Mutating a nanobody against a RidA family protein

Target, a RidA family protein from Sphingomonadales: MPITKINPDTLPDAGSLGYTQVVTSPPGTLIFCSGQVALDRDGTPVPEDLAEQSRIAAGNVKLALEAAGATPGDITAMRLYIVDLDPEKMAAVGSALPALFGGSAPAATAIGVTSLADPDYKVEIEVTAVVS

Starting nanobody: EVQLVESGGGLVQAGGSLRLSCAASGSKNLGIVVGWYRQAPGKQRVVVASILGDRMTKYSNSVKGRFTISRDNAKNTVYLQMNSLKPEDTAVYYCWLQLLFGEGYWGQGTQVTVSS

Predicted structure:
């Protein structure tokens, strides 16, 4: 049984903003990924551009899921941490997310923060997933 | 396909007001971020106002206190209320939206001309 996505009438319409209010899963292996930032194995300098950082971080999320035998379609929840969030920064991060969702949005939270663990990082992406 | 159609532009005297509208079609939602850009003759297109979700807004310094962005999700429409217009507000105004999982989309633009 795949993941079920629910937008109940008793909550504001998340579909109009492109995410899901509630995600349920049948029993399976729970997968918890560490937050991913724009860092690769080779120590490539972190790009200054937020959209580019977001593409790298999204790619790292995909790699983490692959290590657990999962795909982006298995994501149940996503948390976005964005330094000094504003509308333009949200748009830049959003432009990178199609690599993760392919037309199916998880439960989602976006949070503005003052800083991440390194001053060069502007975005961090944390996901949970389930596979059967 | 998402299509954006602006309306409400025109000629107005300095100190006047206009309300721009941008209707989206081909999508069940306006997306997570919508906004307005403008391009004055010989200048680059620049952001004027943007809104994330229903209420988080940001304005360029040149329009703060004079312009107000809003969205009506039921009508798939975003608005720009432009008050206390100045000749330097003369530009082509473009509606823009960003889907959470896709590219941004632009309207064709509407001319605003503010006479002194």
């Amino acid at each position: 049984m795949p993941i079920t996505k629910i937008n109940p009438d008793t909550l504001p319409d998340a579909g109009s903003l492109g995410y899901t209010q509630v995600v349920t899963s049948p029993p399976g292996t729970l997968i918890f990924c560490s937050g991913q930032v724009a860092l690769d194995r080779d120590g490539t300098p972190v790009p200054e551009d937020l959209a580019e950082q977001s593409r790298i971080a999204a790619g790292n999320v995909k790699l983490a899921l692959e290590a657990a035998g999962a795909t982006p379609g298995d994501i149940t929840a996503m948390r976005l941490y964005i330094v000094d969030l504003d509308p333009e920064k949200m748009a830049a991060v959003g432009s990178a997310l199609p690599a993760l969702f392919g037309g199916s949005a998880p439960a989602a939270t976006a949070i503005g923060v003052t800083s991440l663990a390194d001053p060069d990082y502007k975005v961090e992406i944390e996901v949970t997933a389930v596979v059967s | 396909e998402v299509q954006l159609v602006e309306s409400g532009g025109g000629l107005v005297q300095a100190g006047g007001s206009l309300r721009l509208s941008c209707a989206a079609s081909g999508s069940k939602n306006l997306g997570i971020v919508v906004g307005w850009y403008r391009q004055a003759p010989g200048k680059q297109r620049v952001v004027v106002a943007s809104i994330l979700g229903d209420r988080m807004t940001k304005y360029s310094n040149s329009v703060k206190g004079r312009f107000t962005i809003s969205r009506d999700n039921a009508k798939n429409t975003v608005y720009l209320q432009m008050n206390s217009l100045k000749p330097e507000d003369t530009a082509v105004y473009y509606c823009w939206l960003q889907l959470l999982f896709g590219e941004g989309y632009w309207g064709q633009g509407t001319q605003v001309t503010v006479s002194s």

The target site comprised Gly15 to Tyr19, strand residues Met78, Leu80, Ala108 and Ala110, and the helix and loops between Leu85 and Ala105, including the acidic Asp86 and Glu88. All structures and binding effects here were computed, not measured. Numbering is sequential along each chain.

Mutated residues are always the nanobody's, and the residues they contact are the target's. Each variant was compared with the reference, the best design so far.

Gly31 to Val, Ile51 to Val and Lys58 to Asp, computed against the starting design, were strongly negative for binding. No reliable pose emerged. Gly31 and Ile51 had only grazed the target, but Lys58 in CDR2 had formed salt bridges with Asp86 and Glu88. An Asp there would plausibly be repelled.

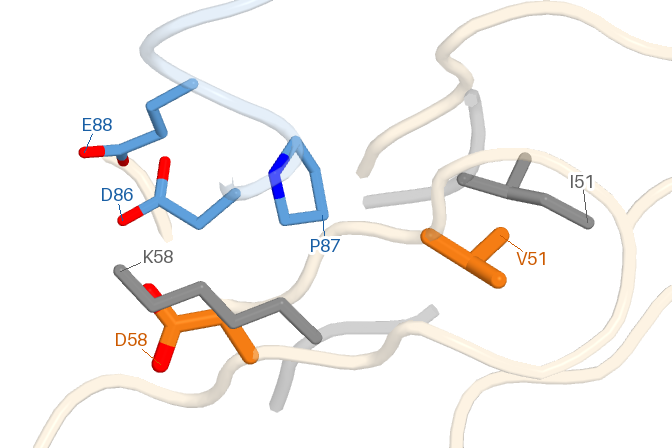
Lys58 to Asp and Ile51 to Val near target Asp86, Pro87 and Glu88, with old side chains gray, new ones orange and target residues blue. The close-ups each come from a single predicted structure, whose polar contacts are dashed; a bond that most other predictions lack is treated as absent in the text.

With Asn29 to Tyr, Ile32 to Phe and Leu100 to Phe, predicted affinity stayed about level. In CDR1, Tyr29 packed against Asp13, Gly15 and Ser16, and Phe32 added Met90 to its Leu17 contact. In CDR3, Leu100 had touched Gly18 and Leu97, whereas Phe100 reached Gly18, Tyr19, Leu80, Met90 and Ala108. The contacts did not explain why broader packing brought no gain, and the reference stood.

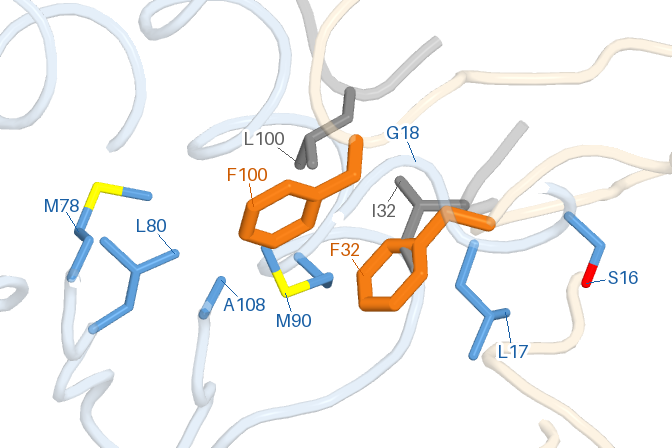
Leu100 to Phe and Ile32 to Phe with target Leu17, Leu80, Met90 and Ala108.

Leu30 to Val, Leu52 to Gln and Gly102 to Tyr amounted to a large predicted setback. The variant could not be placed confidently. Leu30 and Gly102 had been marginal contacts, while Leu52 had rested on Leu85, Pro87 and Met90. A polar amide may have suited that nonpolar patch poorly, or Tyr102 may have crowded the helix near Pro98.

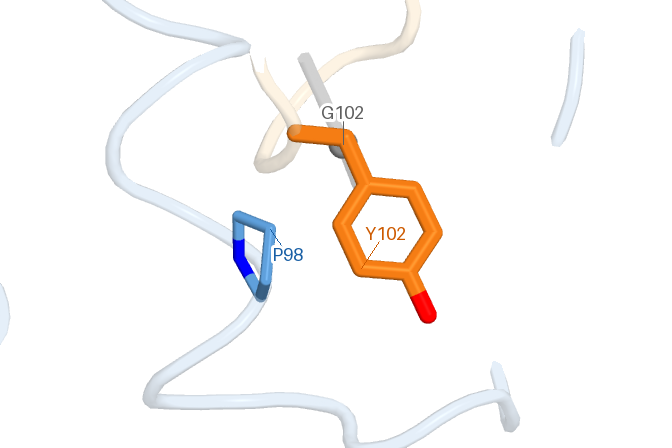
Gly102 to Tyr near target Pro98, overlaid on the earlier pose.

Asn29 to Ser, Ile32 to Pro and Leu100 to Arg were computed to be very unfavorable for binding. The pose became uncertain. Asn29 had contributed little contact, but Pro could have distorted CDR1 where Ile32 met Leu17, and Arg brought a charge to the nonpolar contact with Leu97.

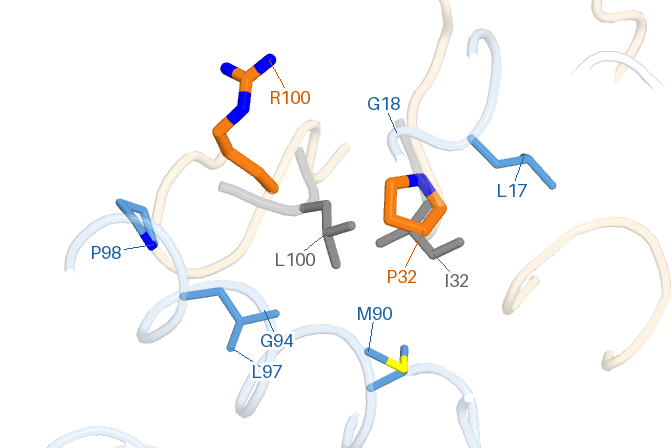
Leu100 to Arg and Ile32 to Pro near target Leu17, Gly18 and Leu97, overlaid on the earlier pose.

Ile32 to Val, Ser50 to Tyr and Met56 to Ile sent predicted affinity sharply down. No dependable complex resulted. Ile32 had packed on Leu17, Ser50 had hydrogen-bonded to Glu88, and Met56 had lain against Asp86 and Pro87. The bulk of Tyr50 was one possible cause.

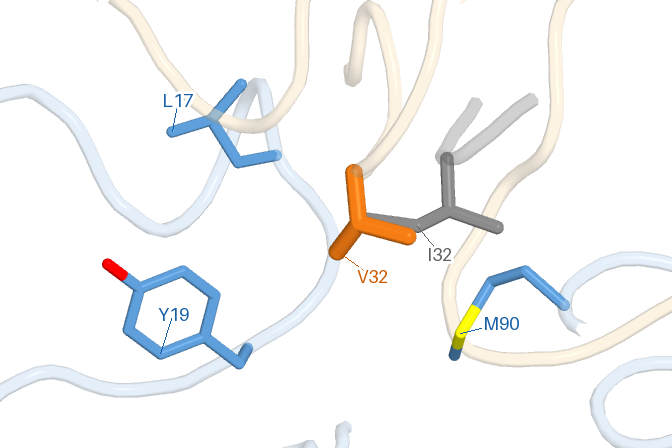
Ile32 to Val with target Leu17, Tyr19 and Met90.

For Leu52 to Glu, Lys58 to Ala and Gln98 to Arg, the prediction was a major setback. The nanobody found no convincing position. Glu52 put a charge on the nonpolar patch beside Asp86, Ala58 could form no salt bridges, and Arg98 lengthened a side chain already against Ala91 and Ser95. Any of these might have been responsible.

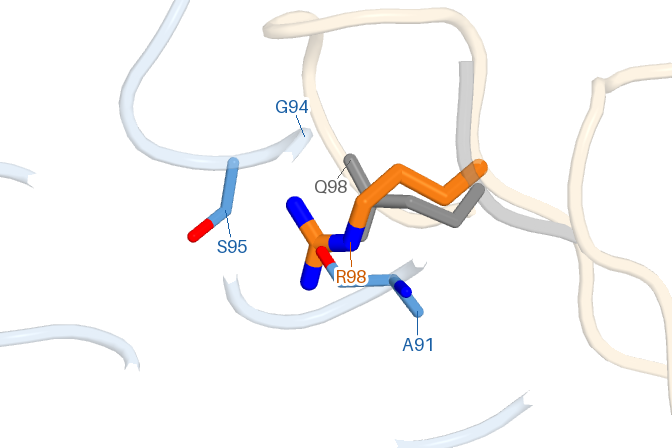
Gln98 to Arg near target Ala91, Gly94 and Ser95, overlaid on the earlier pose.

Leu30 to His, Ile32 to Leu and Leu52 to Ser came out strongly negative for computed binding. Again the pose was unresolved. The CDR1 mutations altered light contact with Ser16 and packing on Leu17, while the small, polar Ser52 probably could not cover Leu85, Pro87 and Met90.

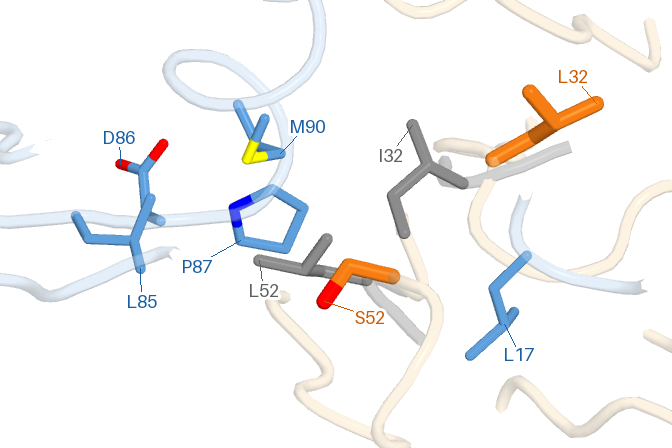
Leu52 to Ser and Ile32 to Leu near target Leu17, Leu85, Pro87 and Met90, overlaid on the earlier pose.

With Leu30 to Ile, Leu100 to Phe and Phe101 to Thr, predicted affinity went up. Phe100 occupied a largely hydrophobic pocket formed by Gly18, Tyr19, Met78, Leu80, Met90, Leu97, Ala105 and Ala108. Position 101, formerly against Leu97, Ala105 and the target's own Phe101, kept the last of these and met Gly103 and Ser104. New backbone hydrogen bonds joined Ile30 to Ser16 and Phe100 to Leu17, and Gln98 bonded to the Ala91 backbone, although Ile32 loosened from Leu17.

Phe100 had appeared earlier without a gain, so the smaller neighbor at 101 may have helped it settle. This variant became the reference.

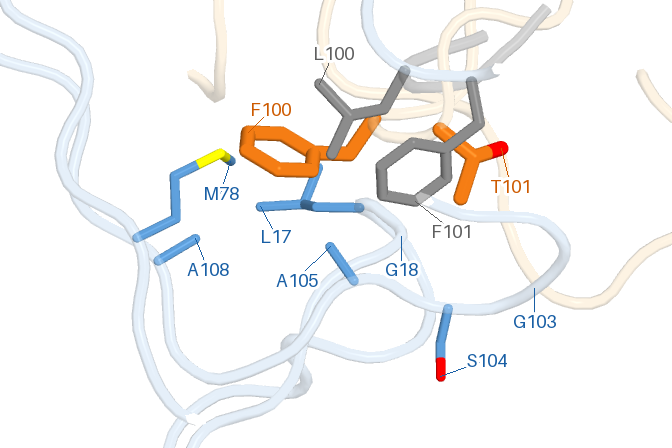
Leu100 to Phe and Phe101 to Thr with target Leu17, Met78, Ser104 and Ala108.

Ile32 to Ser, Ile51 to His and Leu52 to Gly were, in sum, a large predicted setback. No trustworthy pose was obtained. Both isoleucines had only brushed the target, though they may have supported their loops. Gly52 left no side chain to cover Leu85, Pro87 and Met90.

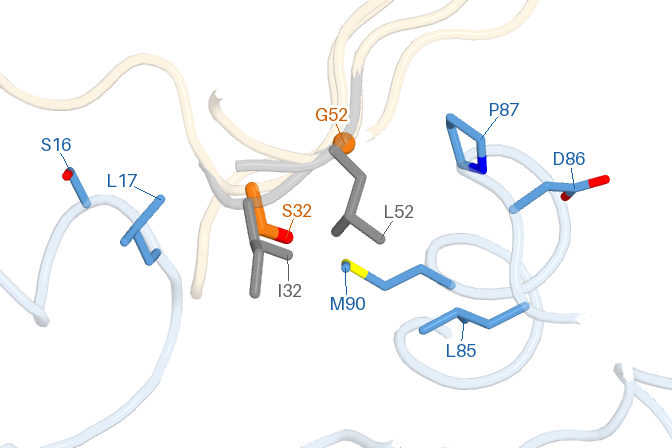
Leu52 to Gly and Ile32 to Ser with target Leu17, Leu85, Pro87 and Met90.

Asn29 to Tyr, Phe100 to Leu and Thr101 to Asp were computed to be far worse for binding than the reference. Leu100 kept only Gly18, and Asp101 left the target loop to graze Pro98. The backbone bonds from positions 30 and 100 disappeared, as did those Asn29 had made to Gly15 and Ser16. Emptying the pocket was a likely contributor.

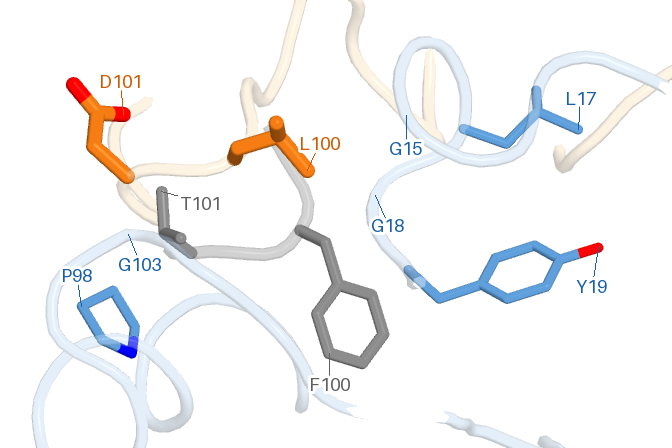
Phe100 to Leu and Thr101 to Asp near target Gly18, Tyr19 and Pro98, with the old binder overlaid on the new pose.

Asn29 to Tyr, Ile32 to Phe and Ile51 to Val raised predicted affinity. Tyr29 gave up the Asn hydrogen bonds but still packed on Ser16. Phe32, in place of a faint Leu17 contact, lay against Met90, a good partner for an aromatic ring. Val51 stayed peripheral. Nanobody Ile30 and Leu99 gained packing on Leu17, while Gly31 lost a backbone bond to Ser16 and Val33 lost Ala91.

Tyr29 and Phe32 had earlier been part of a neutral variant, suggesting that context mattered. All three mutations were carried forward.

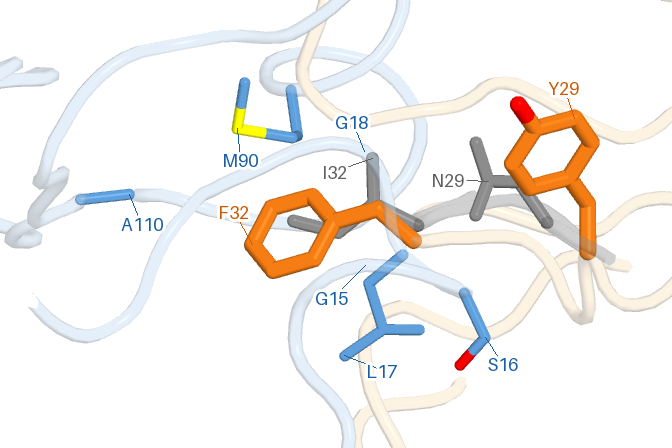
Asn29 to Tyr and Ile32 to Phe with target Ser16, Leu17 and Met90.

For Tyr29 to Lys, Gly31 to Ala and Thr101 to Asp, the computed result was a severe setback. Lys29 and Ala31 scarcely touched the target, and Asp101 lost the packing Thr had made on Phe101, Ser104 and Ala105. Nanobody Phe100 lost Leu80 and its bond to Leu17. Both variants with Asp101 thus far had loosened the pocket contacts, hinting that an acid fitted poorly there.

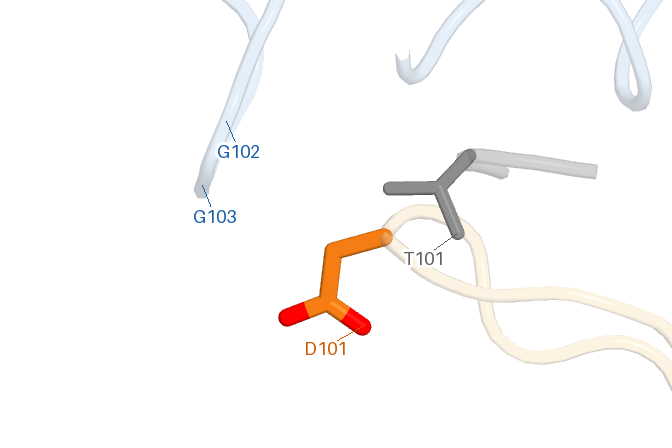
Thr101 to Asp near target Gly102 and Gly103, with the old binder overlaid on the new pose.

Leu99 to Lys, Phe100 to Leu and Thr101 to Phe were negative for computed binding. CDR3 shifted so that the new Phe101 took over the pocket, contacting Tyr19, Met78, Leu80 and Ala108, while Leu100 lay against Leu17 and Met90. Lys99 lost the packing on Leu17, and Ile30 lost its hold on Ser16 and Leu17. Refilling the pocket apparently did not offset those losses.

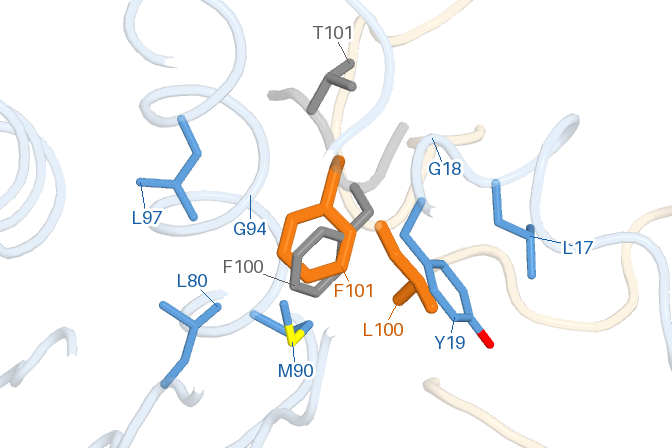
Thr101 to Phe and Phe100 to Leu with target Leu17, Tyr19, Leu80 and Met90.

With Leu52 to Tyr, Trp96 to Ile and Leu99 to Tyr, predicted affinity fell steeply. Tyr52 kept Pro87 and Met90 but missed Leu85. Ile96 no longer reached Ala91, Tyr99 left Leu17, and Gln98 lost its hydrogen bond. Hydrophobic character alone seemed insufficient without the matching shape.

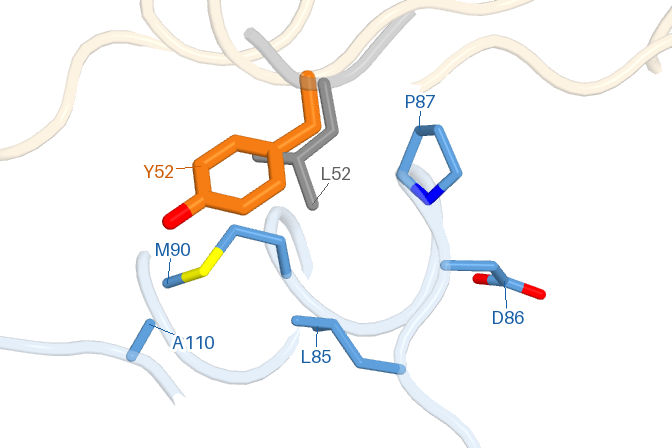
Leu52 to Tyr with target Leu85, Pro87 and Met90.

Leu52 to Met, Asp54 to Arg and Glu103 to Thr added up to a predicted improvement. The flexible, nonpolar Met52 preserved the packing on Leu85, Pro87 and Met90. Position 54 made no steady contact before or after, Thr103 still only skimmed Pro98, and Lys58 lost packing on Asp86 while keeping its salt bridges. The contacts did not explain the gain, though a less negative nanobody may have suited the acidic Asp86 and Glu88. This variant became the reference.

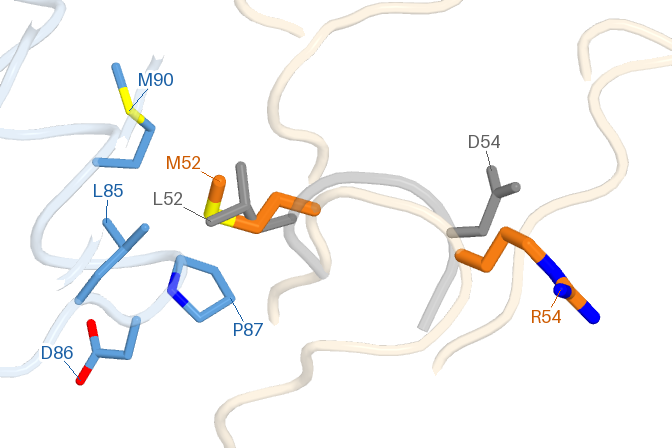
Leu52 to Met and Asp54 to Arg with target Leu85, Asp86, Pro87 and Met90.

That design was the best overall, with a confidently modelled interface and far better predicted binding than the start.

Final nanobody: EVQLVESGGGLVQAGGSLRLSCAASGSKYIGFVVGWYRQAPGKQRVVVASVMGRRMTKYSNSVKGRFTISRDNAKNTVYLQMNSLKPEDTAVYYCWLQLFTGTGYWGQGTQVTVSS

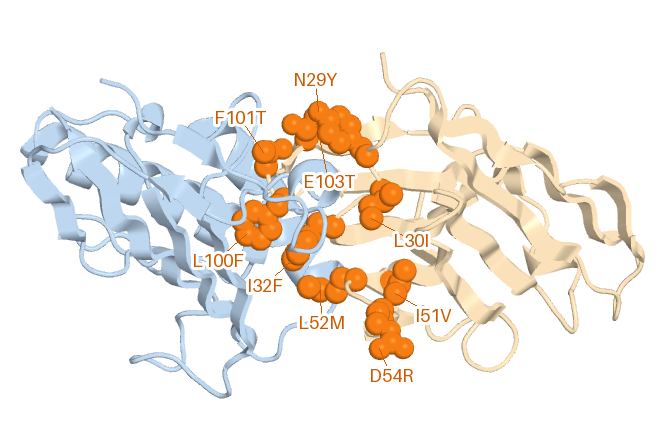
The final complex, with the target pale blue, the nanobody pale orange and side chains differing from the start as orange spheres.

The predictions favored a CDR3 Phe at position 100 in the pocket lined by target Tyr19, Met78, Leu80 and Ala108, with a small, uncharged Thr101 beside it. Ile30 and Leu99 covered target Leu17, and backbone bonds from positions 30 and 100 held Ser16 and Leu17. Elsewhere they favored Tyr29 on Ser16, Phe32 on Met90, Leu or Met at 52 over Leu85, Pro87 and Met90, Lys58 facing Asp86 and Glu88, and Trp96 and Gln98 against Ala91.

They disfavored variants with small, polar or aromatic residues at 52, charges at 99 to 101, or no positive charge at 58. Because mutations always came in groups, each preference remained an inference.